The target is a zinc ribbon domain-containing protein from Motilimonas.

Target sequence: MKALACPSCNEQMNYLGKFTYHCEPCDKTYQAQVHCNQCGERLELLKACGAVDFFCNSCNEMKSKSSADYRLTELSQ

Starting nanobody, numbered sequentially along the chain: DVQLVESGGGSVQAGGSLRLSCAASGRTSDNLTMAWFRQAPGKEREFVVAILWGLGYTSYADSVKGRFTISVDNAKDTVYLQMNSLKPEDTAVYYCAADDYFVRRAEDYRYWGLGTQVTVSS

Every structure and binding outcome described here comes from computation, not experiment.

The first mutant, Asp108→Trp, underperforms the starting baseline in silico. In the nanobody's CDR3, Asp108 hydrogen-bonds through its backbone to target Arg42. Tryptophan could in principle keep that bond, but the mutant cannot be placed reliably on the target, so it is unclear whether the added bulk or the lost charge matters.

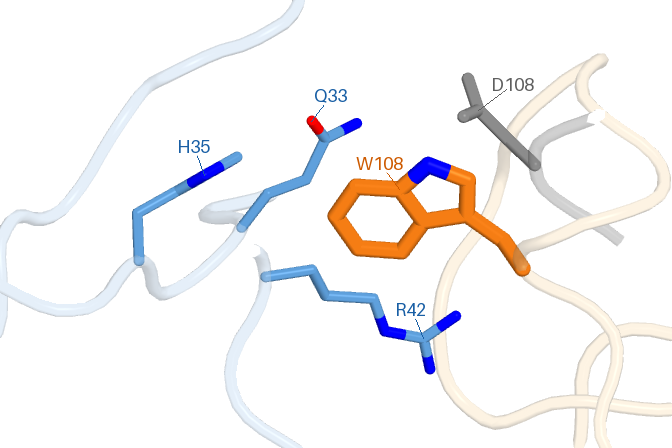
Asp108→Trp, with the old side chain in gray, the new one in orange and target Gln33, His35 and Arg42 in blue. Only one of the repeated predictions is pictured each time, with dashes for its possible hydrogen bonds; only those that persist from model to model count as bonds in the text.

Asn31→His/Phe102→Trp/Asp108→Tyr is computed to be unfavorable. In the baseline, Asn31 in CDR1 grazes target Lys18 and Lys47, while Phe102 in CDR3 rests on target Leu75 and makes a backbone hydrogen bond to target Gln31. All three side chains grow, so crowding is possible, but there is no dependable model of the complex to confirm it.

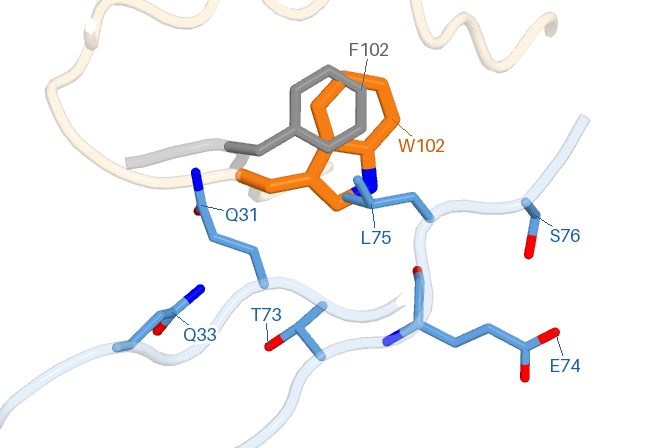
Phe102→Trp with target Gln31, Gln33 and Leu75.

With Phe102→Ile alone, predicted binding is essentially unchanged, and the baseline stays. The backbone bond to target Gln31 survives, as it needs no particular side chain. The smaller isoleucine gives up target Leu75, while binder Leu52 in CDR2 gains packing against target Lys18, perhaps an even trade.

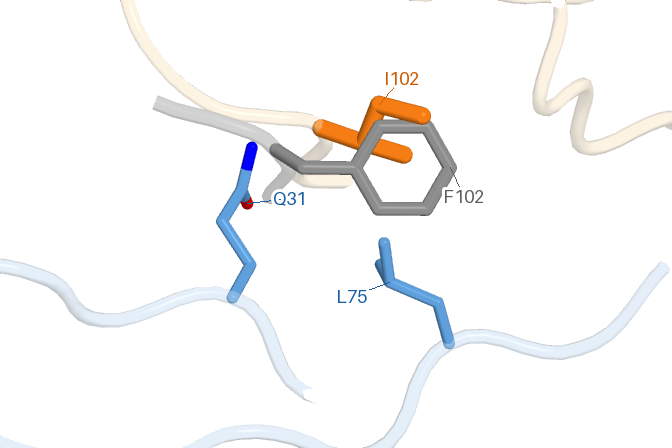
Phe102→Ile beside target Gln31 and Leu75.

Asp30→Ser/Phe102→Ile/Val103→Gly is predicted to bind more weakly, and its position on the target is uncertain. Binder Asp30 only skims target Lys18, as Val103 does target Gln33 and Arg42. Since Ile102 alone is tolerated, suspicion falls on the other mutations or the combination. Glycine may make CDR3 too flexible, and serine removes a negative charge near a lysine.

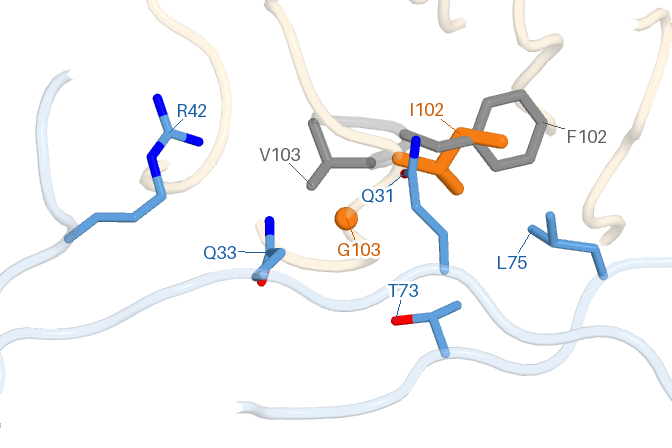
Phe102→Ile/Val103→Gly with target Gln31, Gln33, Arg42 and Leu75.

Tyr57→Phe is computed to be about neutral and is not kept. This CDR2 tyrosine lies against target Thr29, Leu75 and Gln77, and phenylalanine retains the first two. The ring therefore seems to do most of the work, with little help from the hydroxyl.

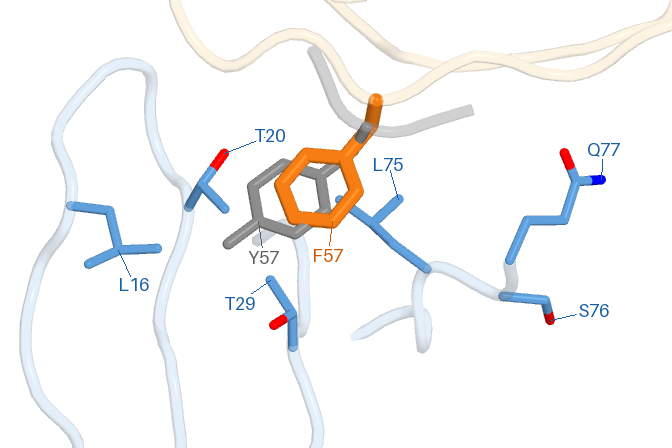
Tyr57→Phe among target Thr29, Leu75 and Gln77.

Tyr101→Phe/Val103→Phe/Asp108→Trp outperforms the baseline by a wide margin in silico and replaces it. Binder Tyr101 packs against target Gln33, Arg42 and Leu45 and hydrogen-bonds to the backbone of Leu43. Phe101 loses that bond but contacts target Phe19, Ala32, Gln33, Val34 and Leu45, a largely nonpolar patch suited to a ring with no hydroxyl to satisfy. Phe103 lies against target Gln33 and Arg42, which valine hardly reaches. Trp108 keeps the backbone bond to target Arg42, packs against it and His35, and hydrogen-bonds to Glu41.

Elsewhere, binder Tyr57 picks up target Thr20, and Phe102 gains packing on target Gln31 and a backbone bond to Gln33. No single mutation can take the credit. Trp108 is unfavorable alone, which suggests that its fit depends on the rest of CDR3.

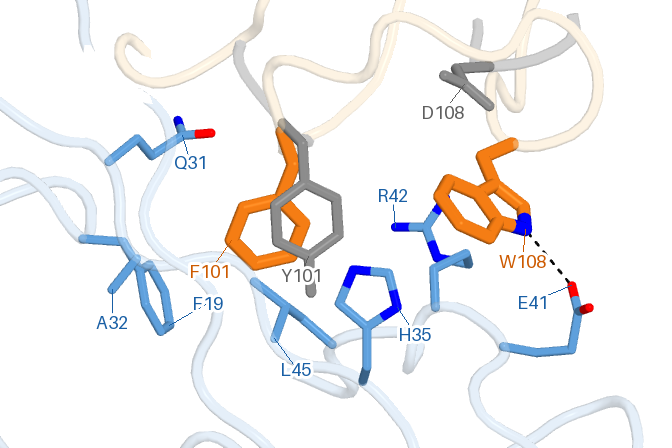
Tyr101→Phe/Asp108→Trp with target Phe19, Ala32, His35, Glu41, Arg42 and Leu45.

Predicted binding is sharply reduced by Thr58→Asn/Phe101→Asn/Phe102→Leu, and no trustworthy complex emerges. In the baseline, Thr58 in CDR2 pairs backbone to backbone with target Ser76, and both phenylalanines pack against the target. A small, polar asparagine in the nonpolar patch around binder position 101 is a plausible cause, though the mutations are not separated.

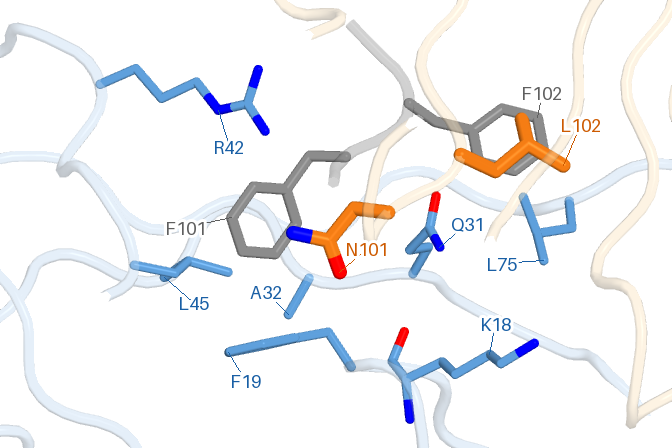
Phe101→Asn/Phe102→Leu with target Phe19, Gln31, Leu45 and Leu75.

Phe102→Ile, made on the current baseline, is predicted to bind much more tightly and is carried forward. Isoleucine keeps the backbone bonds to target Gln31 and Gln33 but sheds the ring's packing on Gln31 and Leu75, while binder Leu52 gains target Lys18. A similar exchange is neutral in the starting design, so the contacts do not explain the size of the gain. Possibly a β-branched residue, which favors an extended backbone, suits the remodelled loop as it lies against the target strand.

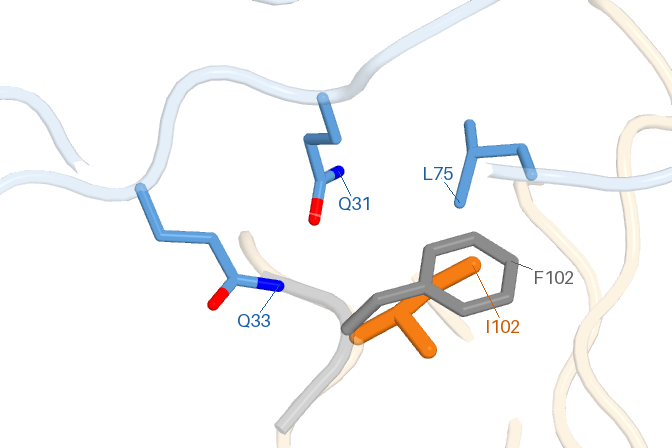
Phe102→Ile alongside target Gln31, Gln33 and Leu75.

Tyr57→Val is computed to be unfavorable. The tyrosine now spans target Leu16, Thr20, Thr29, Leu75 and Gln77, whereas valine reaches only Leu75. Binder Thr58 also loses its backbone bond to target Ser76, and a new contact between Ile102 and target Leu75 does not compensate. Given the earlier tolerance of phenylalanine, this surface appears to want the reach of a ring.

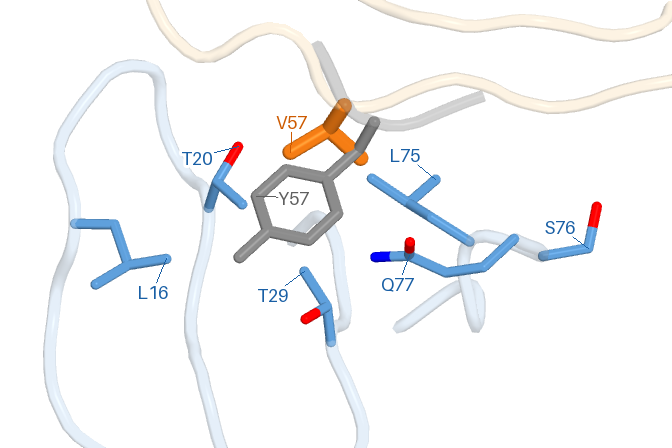
Tyr57→Val with target Leu16, Thr20, Thr29, Leu75, Ser76 and Gln77.

Ser29→Arg/Asp100→Glu/Phe103→Leu underperforms severely in silico, with no reliable binding arrangement. Ser29 in CDR1 has no lasting target contact, but Asp100 in CDR3 packs against target Leu45 and forms a salt bridge with Lys47. Glutamate keeps the charge but may overshoot, and leucine lacks the flat face that Phe103 offers target Gln33 and Arg42. Neither explanation can be checked here.

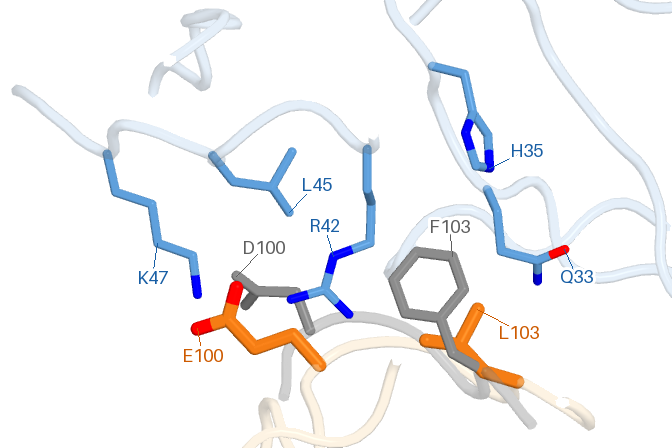
Asp100→Glu/Phe103→Leu with target Gln33, Arg42, Leu45 and Lys47.

For Ser29→Thr/Asp100→Ala/Phe103→Tyr, predicted binding is greatly reduced. Thr29 stays out of the interface. Ala100 still touches target Leu45 but cannot pair with Lys47, and binder Asn31 loses its packing on target Lys18. Tyr103 keeps the ring's contacts and adds packing and a hydrogen bond to target His35. The missing salt bridge is the likeliest cost, although the tyrosine may contribute.

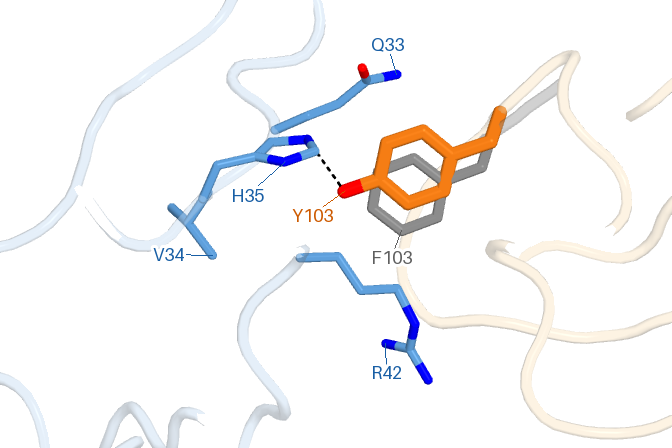
Phe103→Tyr near target Gln33, His35 and Arg42.

Ser29→Thr/Leu52→Ala/Phe103→Trp is predicted to bind far more weakly. Thr29 again makes no steady contact, and Trp103 adds target His35 to Gln33 and Arg42. The visible losses are in CDR2, where Ala52 no longer reaches target Lys18 and neighboring Trp53 loses its backbone bond to that lysine. A larger aliphatic residue at binder position 52 may hold this stretch in place.

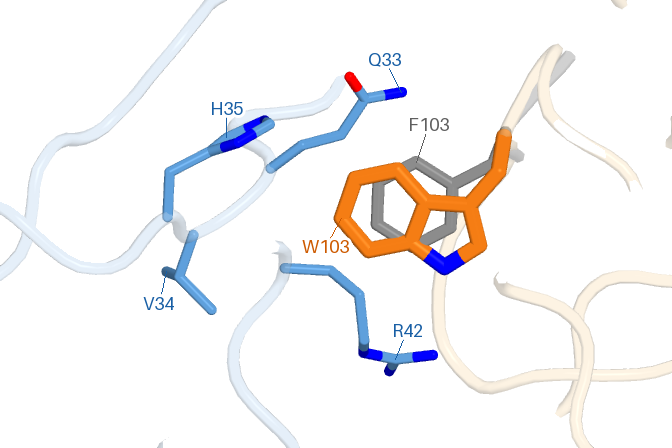
Phe103→Trp beside target Gln33, His35 and Arg42.

Asn31→Asp/Leu52→Ile/Trp53→Arg is computed to be favorable and becomes the baseline. Ile52 preserves the packing on target Lys18, and Arg53 preserves the backbone bond to it despite a very different side chain. Asn31 packs against the same lysine, whereas Asp31 only brushes it and target Lys47. The contacts do not explain the gain, though a negative charge near two lysines may help at a distance.

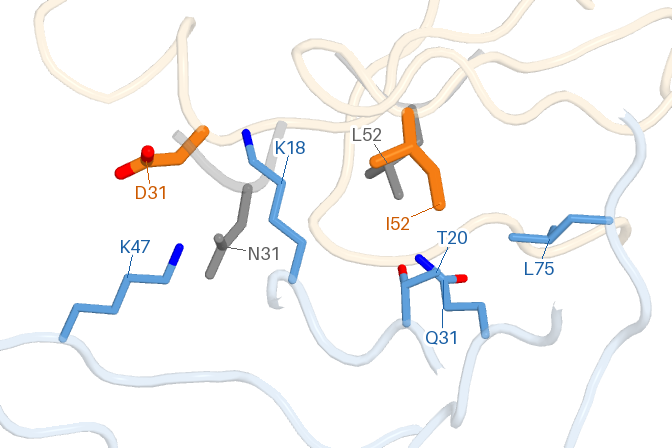
Asn31→Asp/Leu52→Ile with target Lys18, Thr20 and Lys47.

Arg53→Tyr/Tyr57→Trp/Phe101→Ile falls far below the baseline in silico and cannot be positioned with confidence. Binder position 53 bonds through its backbone and has accepted both tryptophan and arginine, so the other mutations look more suspect. Trp57 may be too large for its site, and Ile101 may fail to cover target Phe19, Gln31, Gln33, Val34 and Leu45 as phenylalanine does.

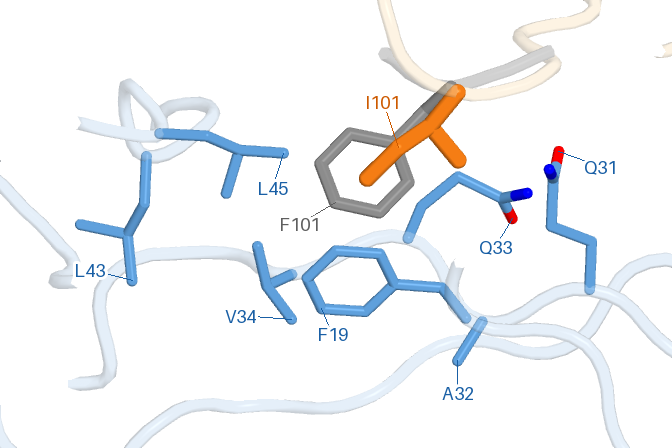
Phe101→Ile among target Phe19, Gln31, Gln33, Val34 and Leu45.

With Tyr57→Phe/Thr58→Ser/Phe103→Asp, predicted binding is much reduced. Both CDR2 replacements keep their contacts. Asp103 exchanges ring packing for a hydrogen bond to target Gln33 and a salt bridge with Arg42. Binder Asp30 also gains a salt bridge with target Lys18, and Phe101 reaches target Arg42. However, Trp108 loses its packing on target His35 and its bond to Glu41, and binder Arg110 loses its salt bridge with target Glu44. The Phe103 ring may thus support the surrounding interface in a way that a charge pair cannot.

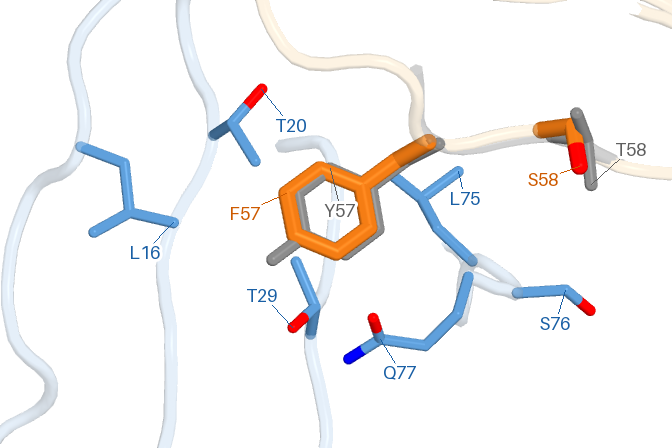
Tyr57→Phe/Thr58→Ser with target Thr20, Thr29, Leu75 and Ser76.

Ile52→Ser/Phe101→His/Ile102→Leu is computed to be strongly unfavorable, and its binding geometry is unresolved. Serine removes the hydrocarbon that meets target Lys18, histidine brings polar nitrogens to a position facing target Phe19, Val34 and Leu45, and leucine removes the β-branch at binder position 102. Any of these could contribute.

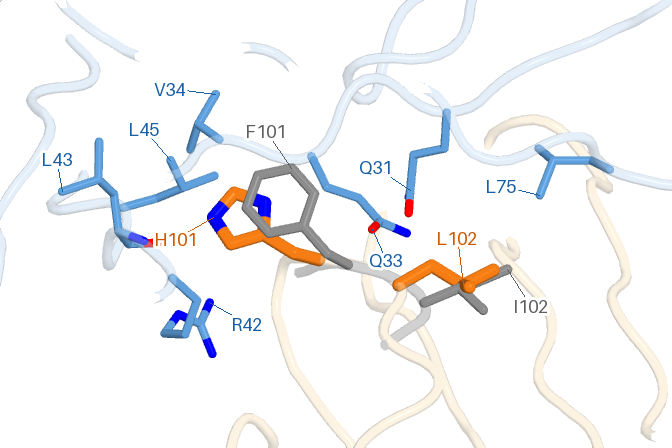
Phe101→His/Ile102→Leu, laid onto the baseline's pose, with target Gln31, Gln33, Val34 and Leu45.

Much weaker binding is predicted for Tyr57→Trp/Phe101→Ile/Phe103→Trp. Of its former target partners, position 101 keeps only Gln33, leaving the nonpolar patch. Trp57 gains target Ser76 but loses Leu16 and Thr20. Trp103 adds target His35 and Ile102 packs against target Gln31, yet the salt bridge from Arg110 to target Glu44 disappears. Larger rings elsewhere seem unable to make up for the one removed at 101.

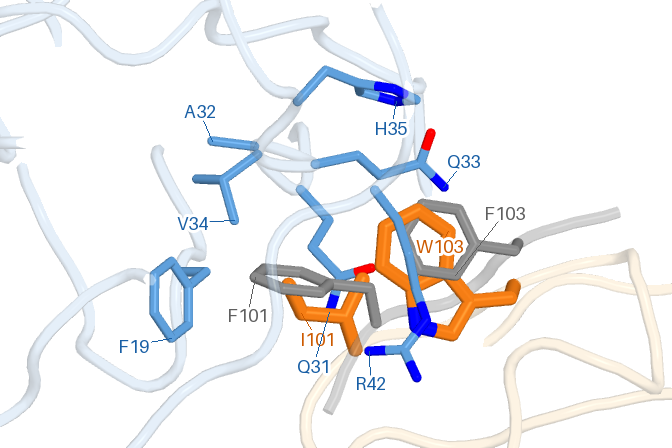
Phe101→Ile/Phe103→Trp with target Phe19, Gln33, Val34, His35 and Arg42.

Leu55→Phe/Gly56→Leu/Phe103→Tyr greatly underperforms in silico. In CDR2, Phe55 extends leucine's packing on target Lys18 and Thr20 to Leu16 and Gly17, while Leu56, like glycine, scarcely meets target Ser76 and Gln77. Binder Asp30 gains a salt bridge with target Lys18, but Ile52 loses hold of that lysine. Tyr103 bonds to target His35 and leaves Arg42, Trp108 loses its bond to target Glu41, and binder Arg110 comes close to the like-charged target Arg42. These disturbances apparently outweigh the added contacts.

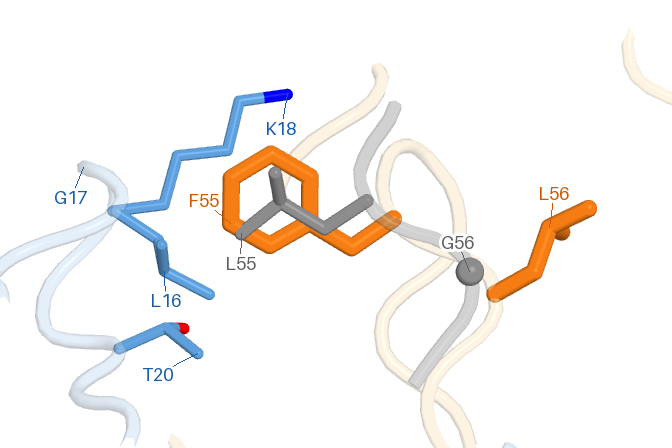
Leu55→Phe/Gly56→Leu with target Leu16, Gly17, Lys18 and Thr20.

The best design carries Asn31→Asp/Leu52→Ile/Trp53→Arg/Tyr101→Phe/Phe102→Ile/Val103→Phe/Asp108→Trp. Its interface is modelled with confidence, and it is predicted to bind far more tightly than the starting nanobody.

Its sequence: DVQLVESGGGSVQAGGSLRLSCAASGRTSDDLTMAWFRQAPGKEREFVVAIIRGLGYTSYADSVKGRFTISVDNAKDTVYLQMNSLKPEDTAVYYCAADDFIFRRAEWYRYWGLGTQVTVSS

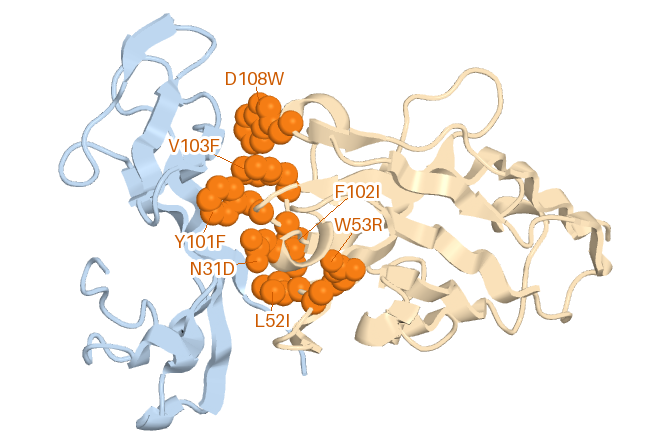
The whole final complex, with the target in pale blue, the binder in pale orange and side chains that differ from the start as orange spheres.

Against this target, the predictions favor an aromatic CDR3, with Phe101 on the patch formed by target Phe19, Val34 and Leu45, Phe103 over target Gln33 and Arg42, and Trp108 against target His35, Glu41 and Arg42. These are best treated as a set. With them present, isoleucine is preferred at 102, whose backbone bonds to target Gln31 and Gln33. Around this core, binder Asp99, Asp100 and Arg110 pair with target Arg42, Lys47 and Glu44, respectively.

In CDR2, the predictions favor leucine or isoleucine at 52 against target Lys18, a six-membered ring at 57, and intact backbone bonds from 53 and 58 to target Lys18 and Ser76. They argue against shrinking position 57 and, on the evidence of combined mutations only, against small residues at 52, polar or aliphatic residues at 101, and replacing Asp100 or Phe103. Extra contacts from larger rings or new charges are not expected to help when they cost the interactions already in place.